# A minibinder for the rubella virus p200 helicase domain

The target was the (+)RNA virus helicase C-terminal domain of rubella virus non-structural polyprotein p200.

Target sequence: RHTWRFPDCWAARLRAGLDYDVEGEHAGTFACNLWDGRQVDLHLAFSRETVRRLHEAGIRAYTVREAQGMSVGTACIHVGRDGTDVALALTRDLAIVSLTRASDALYLHELEDGSLRAAGLSAFLDAGALAELKEVPAGID

Starting minibinder: MEELLRLREELKTANAEEFAEIMKRVKRRPEIFSHYAVRNIRSIAREEGADGGRKYLLAIVSGLINYKEEQQ

Predicted structure:
């Protein structure tokens, strides 16, 4: 059984979404919303290509693998539609790492329409944010 | 790597019956395709049909091939 520096409500969402045996450290709130361009403590991407795209846009980012062991208050996960982003996001251990860096709030960013659903990450959004996602077939080549 | 290459080629033209057989092979390789991944692939196939699931799995397999080639 694992314990993390985030509230029980987020832990429950991770248990449901990933079958990950985790407990939070306290009662409290945790938000998982679409990124609106705000500053966060840590920017993450799954593939090095997506990290390069973020660097070109002026955003210092790390791969999820590089961020293993980091702990921050807020984070943003950036996801593209390329098969590498999707494949790595569906790797359970990397999905866990990406979803467990932040203690207070997590933001998810679609670099292309439909990328969060394709990567399996839309399930972790708060309901209001989930309703805002554009419906695009996940299997687009 | 050889299995991923074979899967990619098979998925390019697989019909619904062939996709179902491929999914049995995918489920037997949890070191490559986690239960989390399998669940998501099945969910997409349920919503978008076997052809949608095929395209989705093809993208995943192609991404895994690219990633492994980068690790050389």
């Amino acid at each position: 059984r694992h314990t993390w520096r985030f509230p029980d409500c987020w832990a429950a969402r991770l248990r449901a979404g990933l079958d990950y045996d985790v407990e939070g450290e306290h009662a409290g709130t945790f938000a998982c919303n679409l990124w609106d361009g705000r500053q966060v403590d840590l920017h993450l991407a799954f593939s090095r290509e997506t990290v390069r795209r973020l660097h070109e846009a002026g955003i210092r980012a790390y791969t999820v693998r590089e961020a293993q062991g980091m702990s921050v208050g807020t984070a943003c996960i950036h996801v593209g539609r390329d098969g590498t982003d999707v494949a790595l996001a569906l790797t359970r251990d990397l999905a866990i790492v990406s979803l467990t860096r932040a203690s207070d709030a997590l933001y998810l960013h679609e670099l292309e329409d439909g990328s969060l659903r394709a990567a399996g990450l839309s399930a972790f959004l708060d309901a209001g944010a989930l309703a805002e996602l554009k419906e695009v077939p996940a299997g687009i080549d | 790597m050889e299995e991923l290459l074979r899967l990619r080629e098979e998925l390019k033209t697989a019909n619904a019956e062939e996709f179902a057989e491929i999914m049995k092979r995918v489920k037997r390789r949890p070191e490559i395709f986690s239960h989390y991944a399998v669940r998501n692939i099945r969910s997409i196939a349920r919503e978008e049909g076997a052809d949608g699931g095929r395209k989705y799995l093809l993208a995943i397999v192609s991404g895994l091939i690219n990633y492994k080639e980068e690790q050389q």

All structures and binding outcomes here are computed predictions, with no experiments behind them.

## Binder positions 66 and 36

The predicted binding call for Asn66Lys was a large gain over the starting design. On the binder's helix 4, Asn66 had only grazed the target's Thr84, and the lysine brushed both Thr84 and nearby Asp82. Such light contacts hardly explain the gain. Charge may have helped, since other models carrying Lys66 showed it in a salt bridge with the target's Glu49. This variant became the working design.

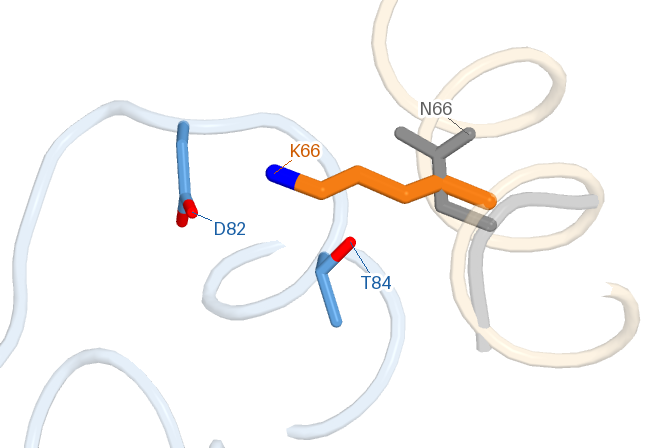
Asn66Lys, with the old side chain in gray, the new one in orange, and the target's Asp82 and Thr84 in blue. Each close-up shows one of several predicted models, with close polar atoms joined by dashes; the discussion ignores those that don't recur across predictions.

Carrying Tyr36Glu, the binder was predicted to bind far worse than the working design. From helix 3, Tyr36 had rested against the target's Leu18, Leu90, Arg92 and Ala95 and hydrogen-bonded to the backbone of its Gly120. With glutamate, the binder could not be placed reliably. A negative side chain that cannot donate a hydrogen bond probably suits this patch of leucines and backbone poorly. Tyr36 stayed.

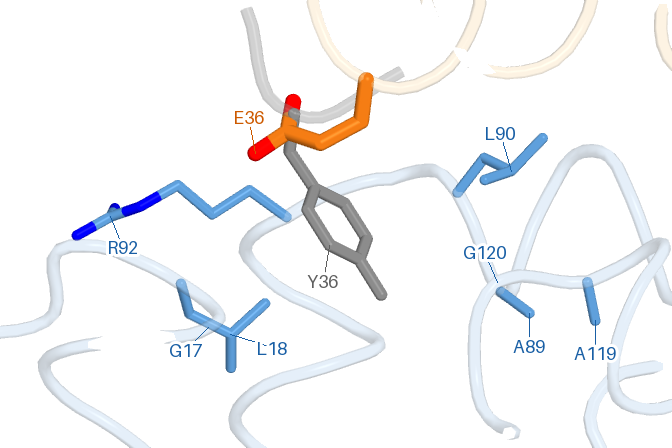
Tyr36Glu among target residues including Leu18, Leu90, Arg92 and Gly120.

With Tyr36Pro, the modelled complex appeared far less stable than that of the working design. Again, no trustworthy binding arrangement emerged. Proline has neither tyrosine's reach nor a donor for the backbone of the target's Gly120, and its ring may also have strained the binder's local backbone. The change was dropped.

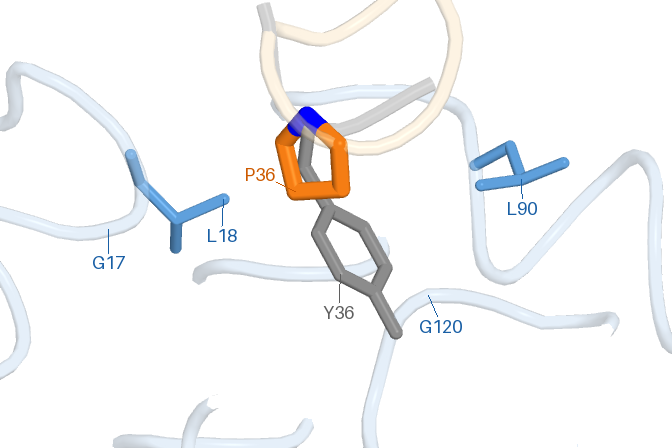
Tyr36Pro, with the old binder laid onto the new pose, beside the target's Gly17, Leu18, Leu90 and Gly120.

## Across binder helices 3 and 4

For Glu48Asn together with Tyr56Phe, the computed binding call was a large loss. Glu48, on helix 3, had formed a salt bridge with the target's Arg117, leaned on its Pro137 and Ala138, and hydrogen-bonded to its backbone at Ala138 and Gly139. The shorter, neutral asparagine only skimmed Ala138. On helix 4, Tyr56 had lain against the target's Ala118 and Ala138, with a hydrogen bond to the Ala118 backbone. Phenylalanine met the target's Val86, Ala118 and Ile140 but had no hydroxyl for that bond.

Contacts also shifted along helix 3, where the binder's Tyr36 left the target's Arg92 and Ala95. Either change could have caused the loss, and neither was kept.

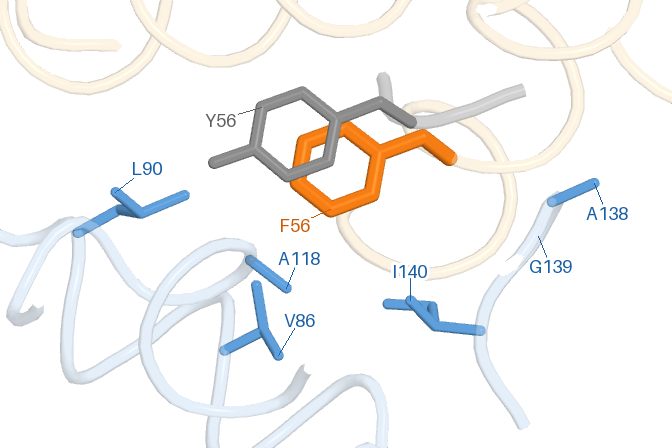
Tyr56Phe near target residues including Val86, Ala118, Ala138 and Ile140.

The binder carrying Ile44Val and Leu58Asp was expected to bind worse than the working design. Valine on helix 3 touched the target's Ala138 as isoleucine had, and position 58 on helix 4 made no lasting target contact with either side chain, so the contacts leave the loss unexplained. Aspartate is a poor helix former and may have unsettled the binder itself, but it was not tested alone. Both changes were set aside.

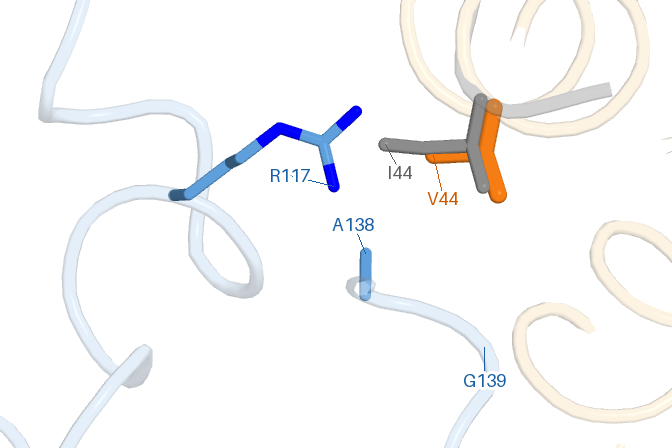
Ile44Val with the target's Arg117, Ala138 and Gly139.

Tyr67Thr made the predicted complex look much less stable. The tyrosine on helix 4 had covered the target's Thr84 and Leu88, which threonine scarcely reached. The binder's Ile60 also lost contact with the target's Ala87, and the binder's Gly63 lost its backbone hydrogen bond to Thr84. A new salt bridge from binder Arg54 to target Asp141 evidently did not compensate. The large ring probably helped seat this stretch of helix, and the working design kept it.

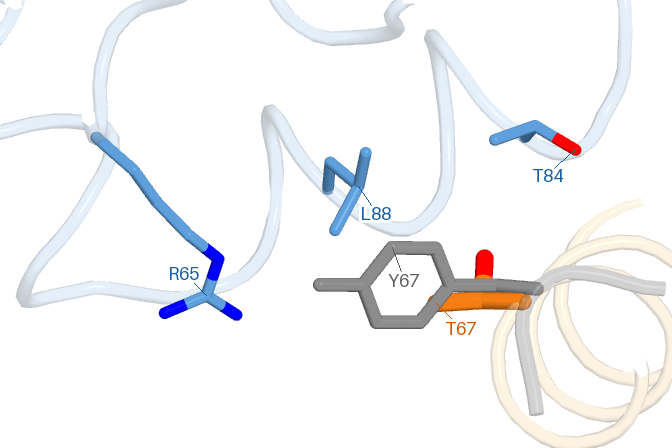
Tyr67Thr beside the target's Arg65, Thr84 and Leu88.

The binding prediction for Tyr56Val was a large loss. Where tyrosine had reached the target's Ala118 and Ala138, valine left the binder without a dependable position. Short and branched, it probably could not span the same gap, and its side chain offers no hydrogen bond to the Ala118 backbone. The variant was discarded.

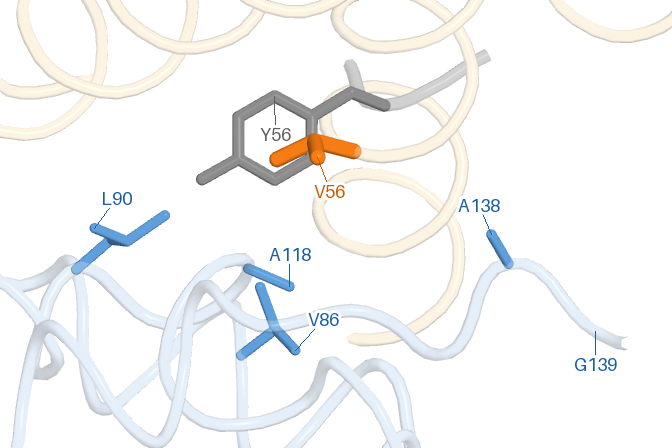
Tyr56Val with the target's Val86, Leu90, Ala118, Ala138 and Gly139.

With Tyr56Met, the binder was predicted to bind far worse than the working design. Its placement was again too uncertain to read contacts from. Methionine is longer and more flexible than valine, so hydrophobic reach alone seemed insufficient. Every replacement tried here lacked the hydroxyl that could bond to the target's Ala118, suggesting a need for a donor held on a rigid ring, although phenylalanine was only tried alongside another change. Tyr56 remained.

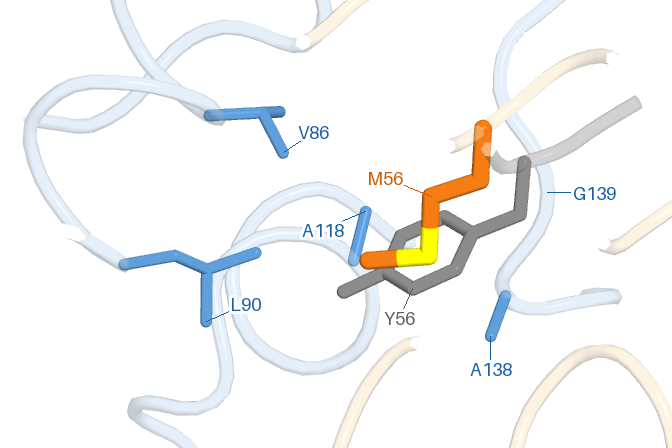
Tyr56Met facing target residues including Val86, Ala118 and Ala138.

Carrying Gly63Thr, the computed complex appeared much less stable. The backbone of Gly63 had hydrogen-bonded to the target's Thr84, a sign of how closely helix 4 approached. Threonine gave no convincing docked structure. Its branched side chain probably needed room that this tight spot lacked, and glycine was retained.

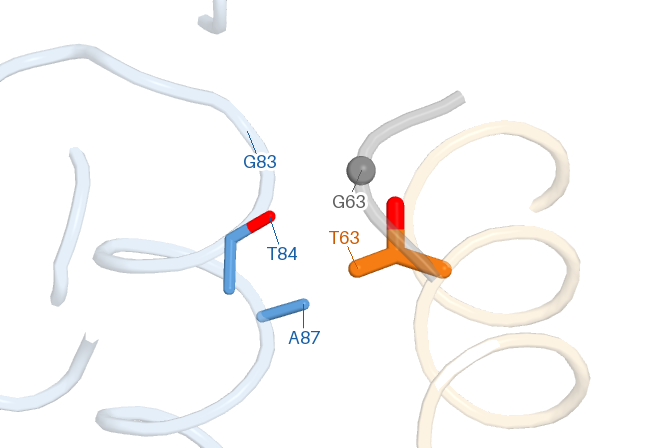
Gly63Thr opposite the target's Gly83, Thr84 and Ala87.

## Around the binder's loop and helix 3

The predicted binding call for Ser34Trp with Lys55Gln was a loss. In the loop before helix 3, Ser34 had lightly touched the target's Leu90 and Arg92, whereas tryptophan spread over the target's Leu18, Thr91, Arg92 and Ile96. The binder's His35 gained hydrogen bonds to the target backbone at Leu18 and Asp19, but its neighbour Tyr36 lost contact with the target's Arg92 and Ala95.

On helix 4, Lys55 had lain along the target's Gly139 and Asp141, while glutamine only brushed Asp141. The binder's Tyr56 also traded the target's Ala138 for Val86. The new contacts may have come at the expense of more useful ones, though neither change can be singled out. Both were dropped.

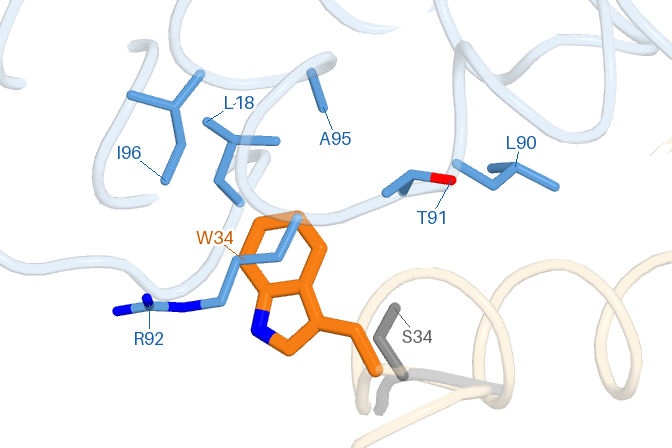
Ser34Trp among target residues including Leu18, Thr91, Arg92 and Ile96.

Carrying Tyr36Arg and Lys68Leu, the binder was predicted to bind slightly better than the working design. Arginine gave up the target's Arg92 and Ala95 but stayed against its Leu18 and Leu90, and hydrogen-bonded to its backbone at Ala89 and Ala119 as well as Gly120. That fits arginine's chemistry: a long stem that can lie on leucines, ending in donors for backbone carbonyls. Position 68 on helix 4 had no persistent target contact before or after.

Nearby, the binder's Ala37 took up contact with Leu90, while its Asn40 left that leucine and bonded to the target backbone at Arg117 and Ala118. Binder residues Arg39 and Lys55 lost their hold on the target's Gly17 and Gly139, respectively. Both changes entered the working design.

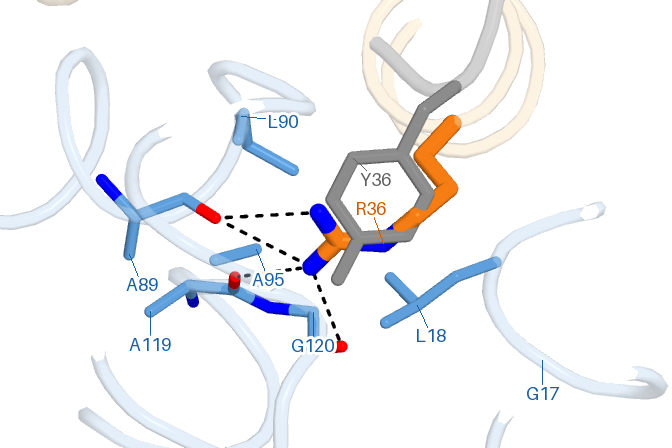
Tyr36Arg with target residues including Leu18, Ala89, Leu90, Ala119 and Gly120.

With the reversal Arg36Tyr, the modelled complex was probably less stable than the new working design's. Tyrosine recovered the target's Arg92 and Ala95 but lacked the bonds to its Ala89 and Ala119. The binder's His35 and Arg39 gained contacts, while its Ser34 and Ala37 lost theirs with the target's Leu90, and its Asn40 released the target's Arg117. Because Leu68 remained in the binder, this comparison isolated position 36 and tentatively favored arginine, which stayed.

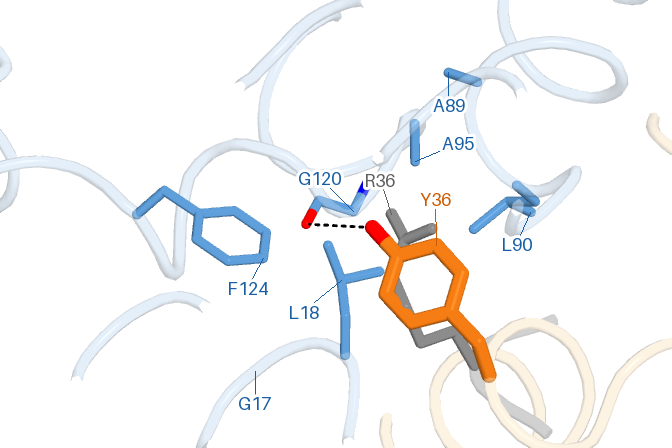
Arg36Tyr near target residues including Leu18, Leu90, Ala95 and Gly120.

The computed binding call for Arg42Leu was essentially no change. Neither side chain at this helix 3 position engaged the target consistently, which probably explains the tolerance. Binder Arg36 lost its bond to target Ala119, and binder Lys66 its salt bridge with target Glu49, at no clear cost, so neither link seemed essential. The working design kept Arg42.

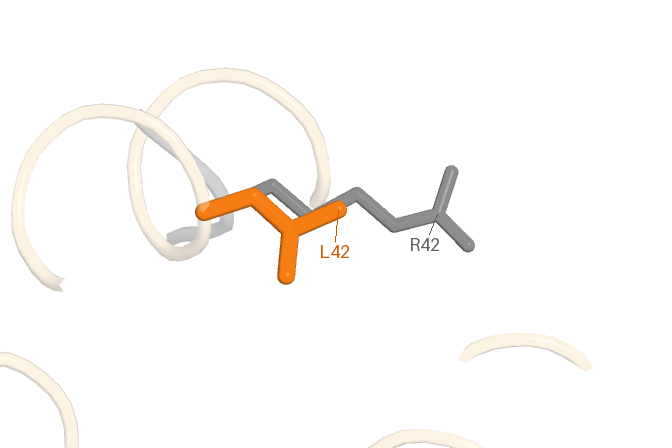
Arg42Leu, with no target residue close enough to be drawn.

## Helix 4 and the target's loop around Ile140

The binder with Lys55Tyr was expected to bind about as well as the working design. By now Lys55 only grazed the target's Ile140, and tyrosine did little more than brush the adjacent Gly139. The binder's Tyr56 and Ala59 slipped off Ile140, and its Arg36 lost the bond to the target's Ala119. Position 55 seemed too peripheral for a ring to add much, and lysine stayed.

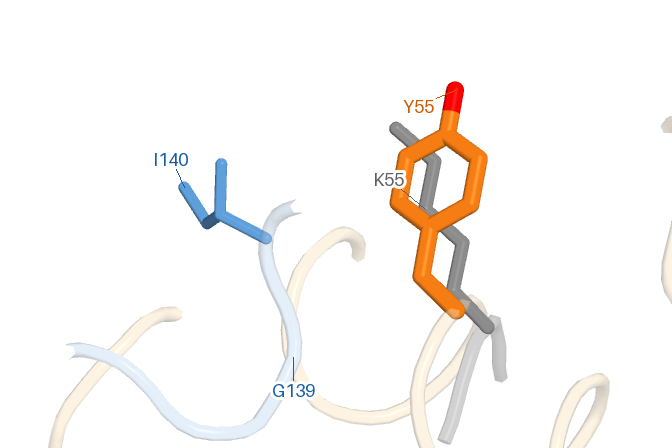
Lys55Tyr beside the target's Gly139 and Ile140.

Carrying Ala59Lys, the predicted complex appeared more stable than that of the working design. Alanine had simply rested on the target's Ile140. Lysine stretched along the target's Gly83 and Gly139 and hydrogen-bonded to its backbone at Arg81, Ala138 and Ile140, bridging separate parts of the chain.

That reach apparently outweighed the nearby positive charge of Arg81. It also seemed to offset the contacts lost by the binder's Arg36, Asn40 and Tyr56 with the target's Ala119, Ala118 and Ile140, respectively. The change was kept.

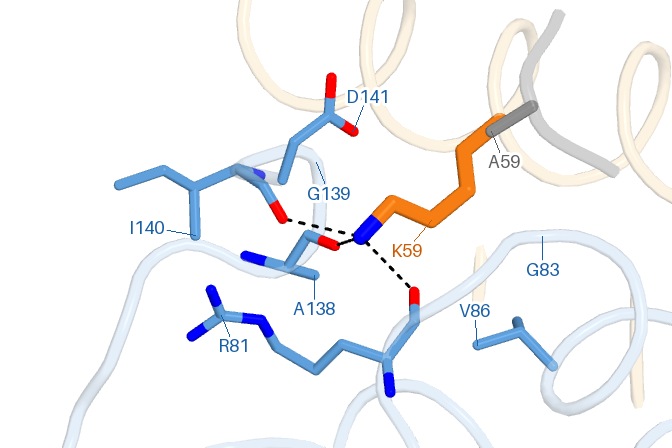
Ala59Lys among target residues including Arg81, Gly83, Ala138, Gly139 and Ile140.

## The whole interface

The best design combined Tyr36Arg, Ala59Lys, Asn66Lys and Lys68Leu. It was predicted to bind far better than the starting design, through a confidently modelled interface.

Final minibinder: MEELLRLREELKTANAEEFAEIMKRVKRRPEIFSHRAVRNIRSIAREEGADGGRKYLLKIVSGLIKYLEEQQ

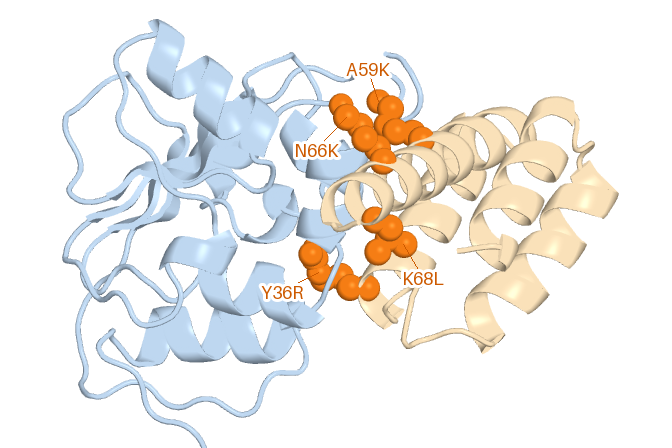
The final complex, with the target in pale blue, the binder in pale orange, and side chains that differ from the start as orange spheres.

The predictions favored a binder that covers the target's small hydrophobic patches while hydrogen-bonding to its exposed backbone. On binder helix 4, that meant tyrosine at 56 for the target's Ala118, glycine at 63 for a close approach to its Thr84, and a large ring at 67 over its Thr84 and Leu88. The binder's Ile60 and Leu64 added hydrophobic contact with the target's Ala87. Lysine was favored at 59, where it reached the target backbone, and strongly at 66, for less certain reasons.

On binder helix 3, position 36 called for a long side chain that both packs and donates hydrogen bonds, with arginine probably a little ahead of tyrosine. The binder's acidic Glu47 and Glu48 paired with the target's Arg117, though neither was tested alone. Binder positions 42 and 55 tolerated the single changes tried, and Leu68 had no demonstrated role.

The predictions argued against glutamate or proline at binder position 36, losing the tyrosine at 56, adding bulk at 63 and shrinking the side chain at 67.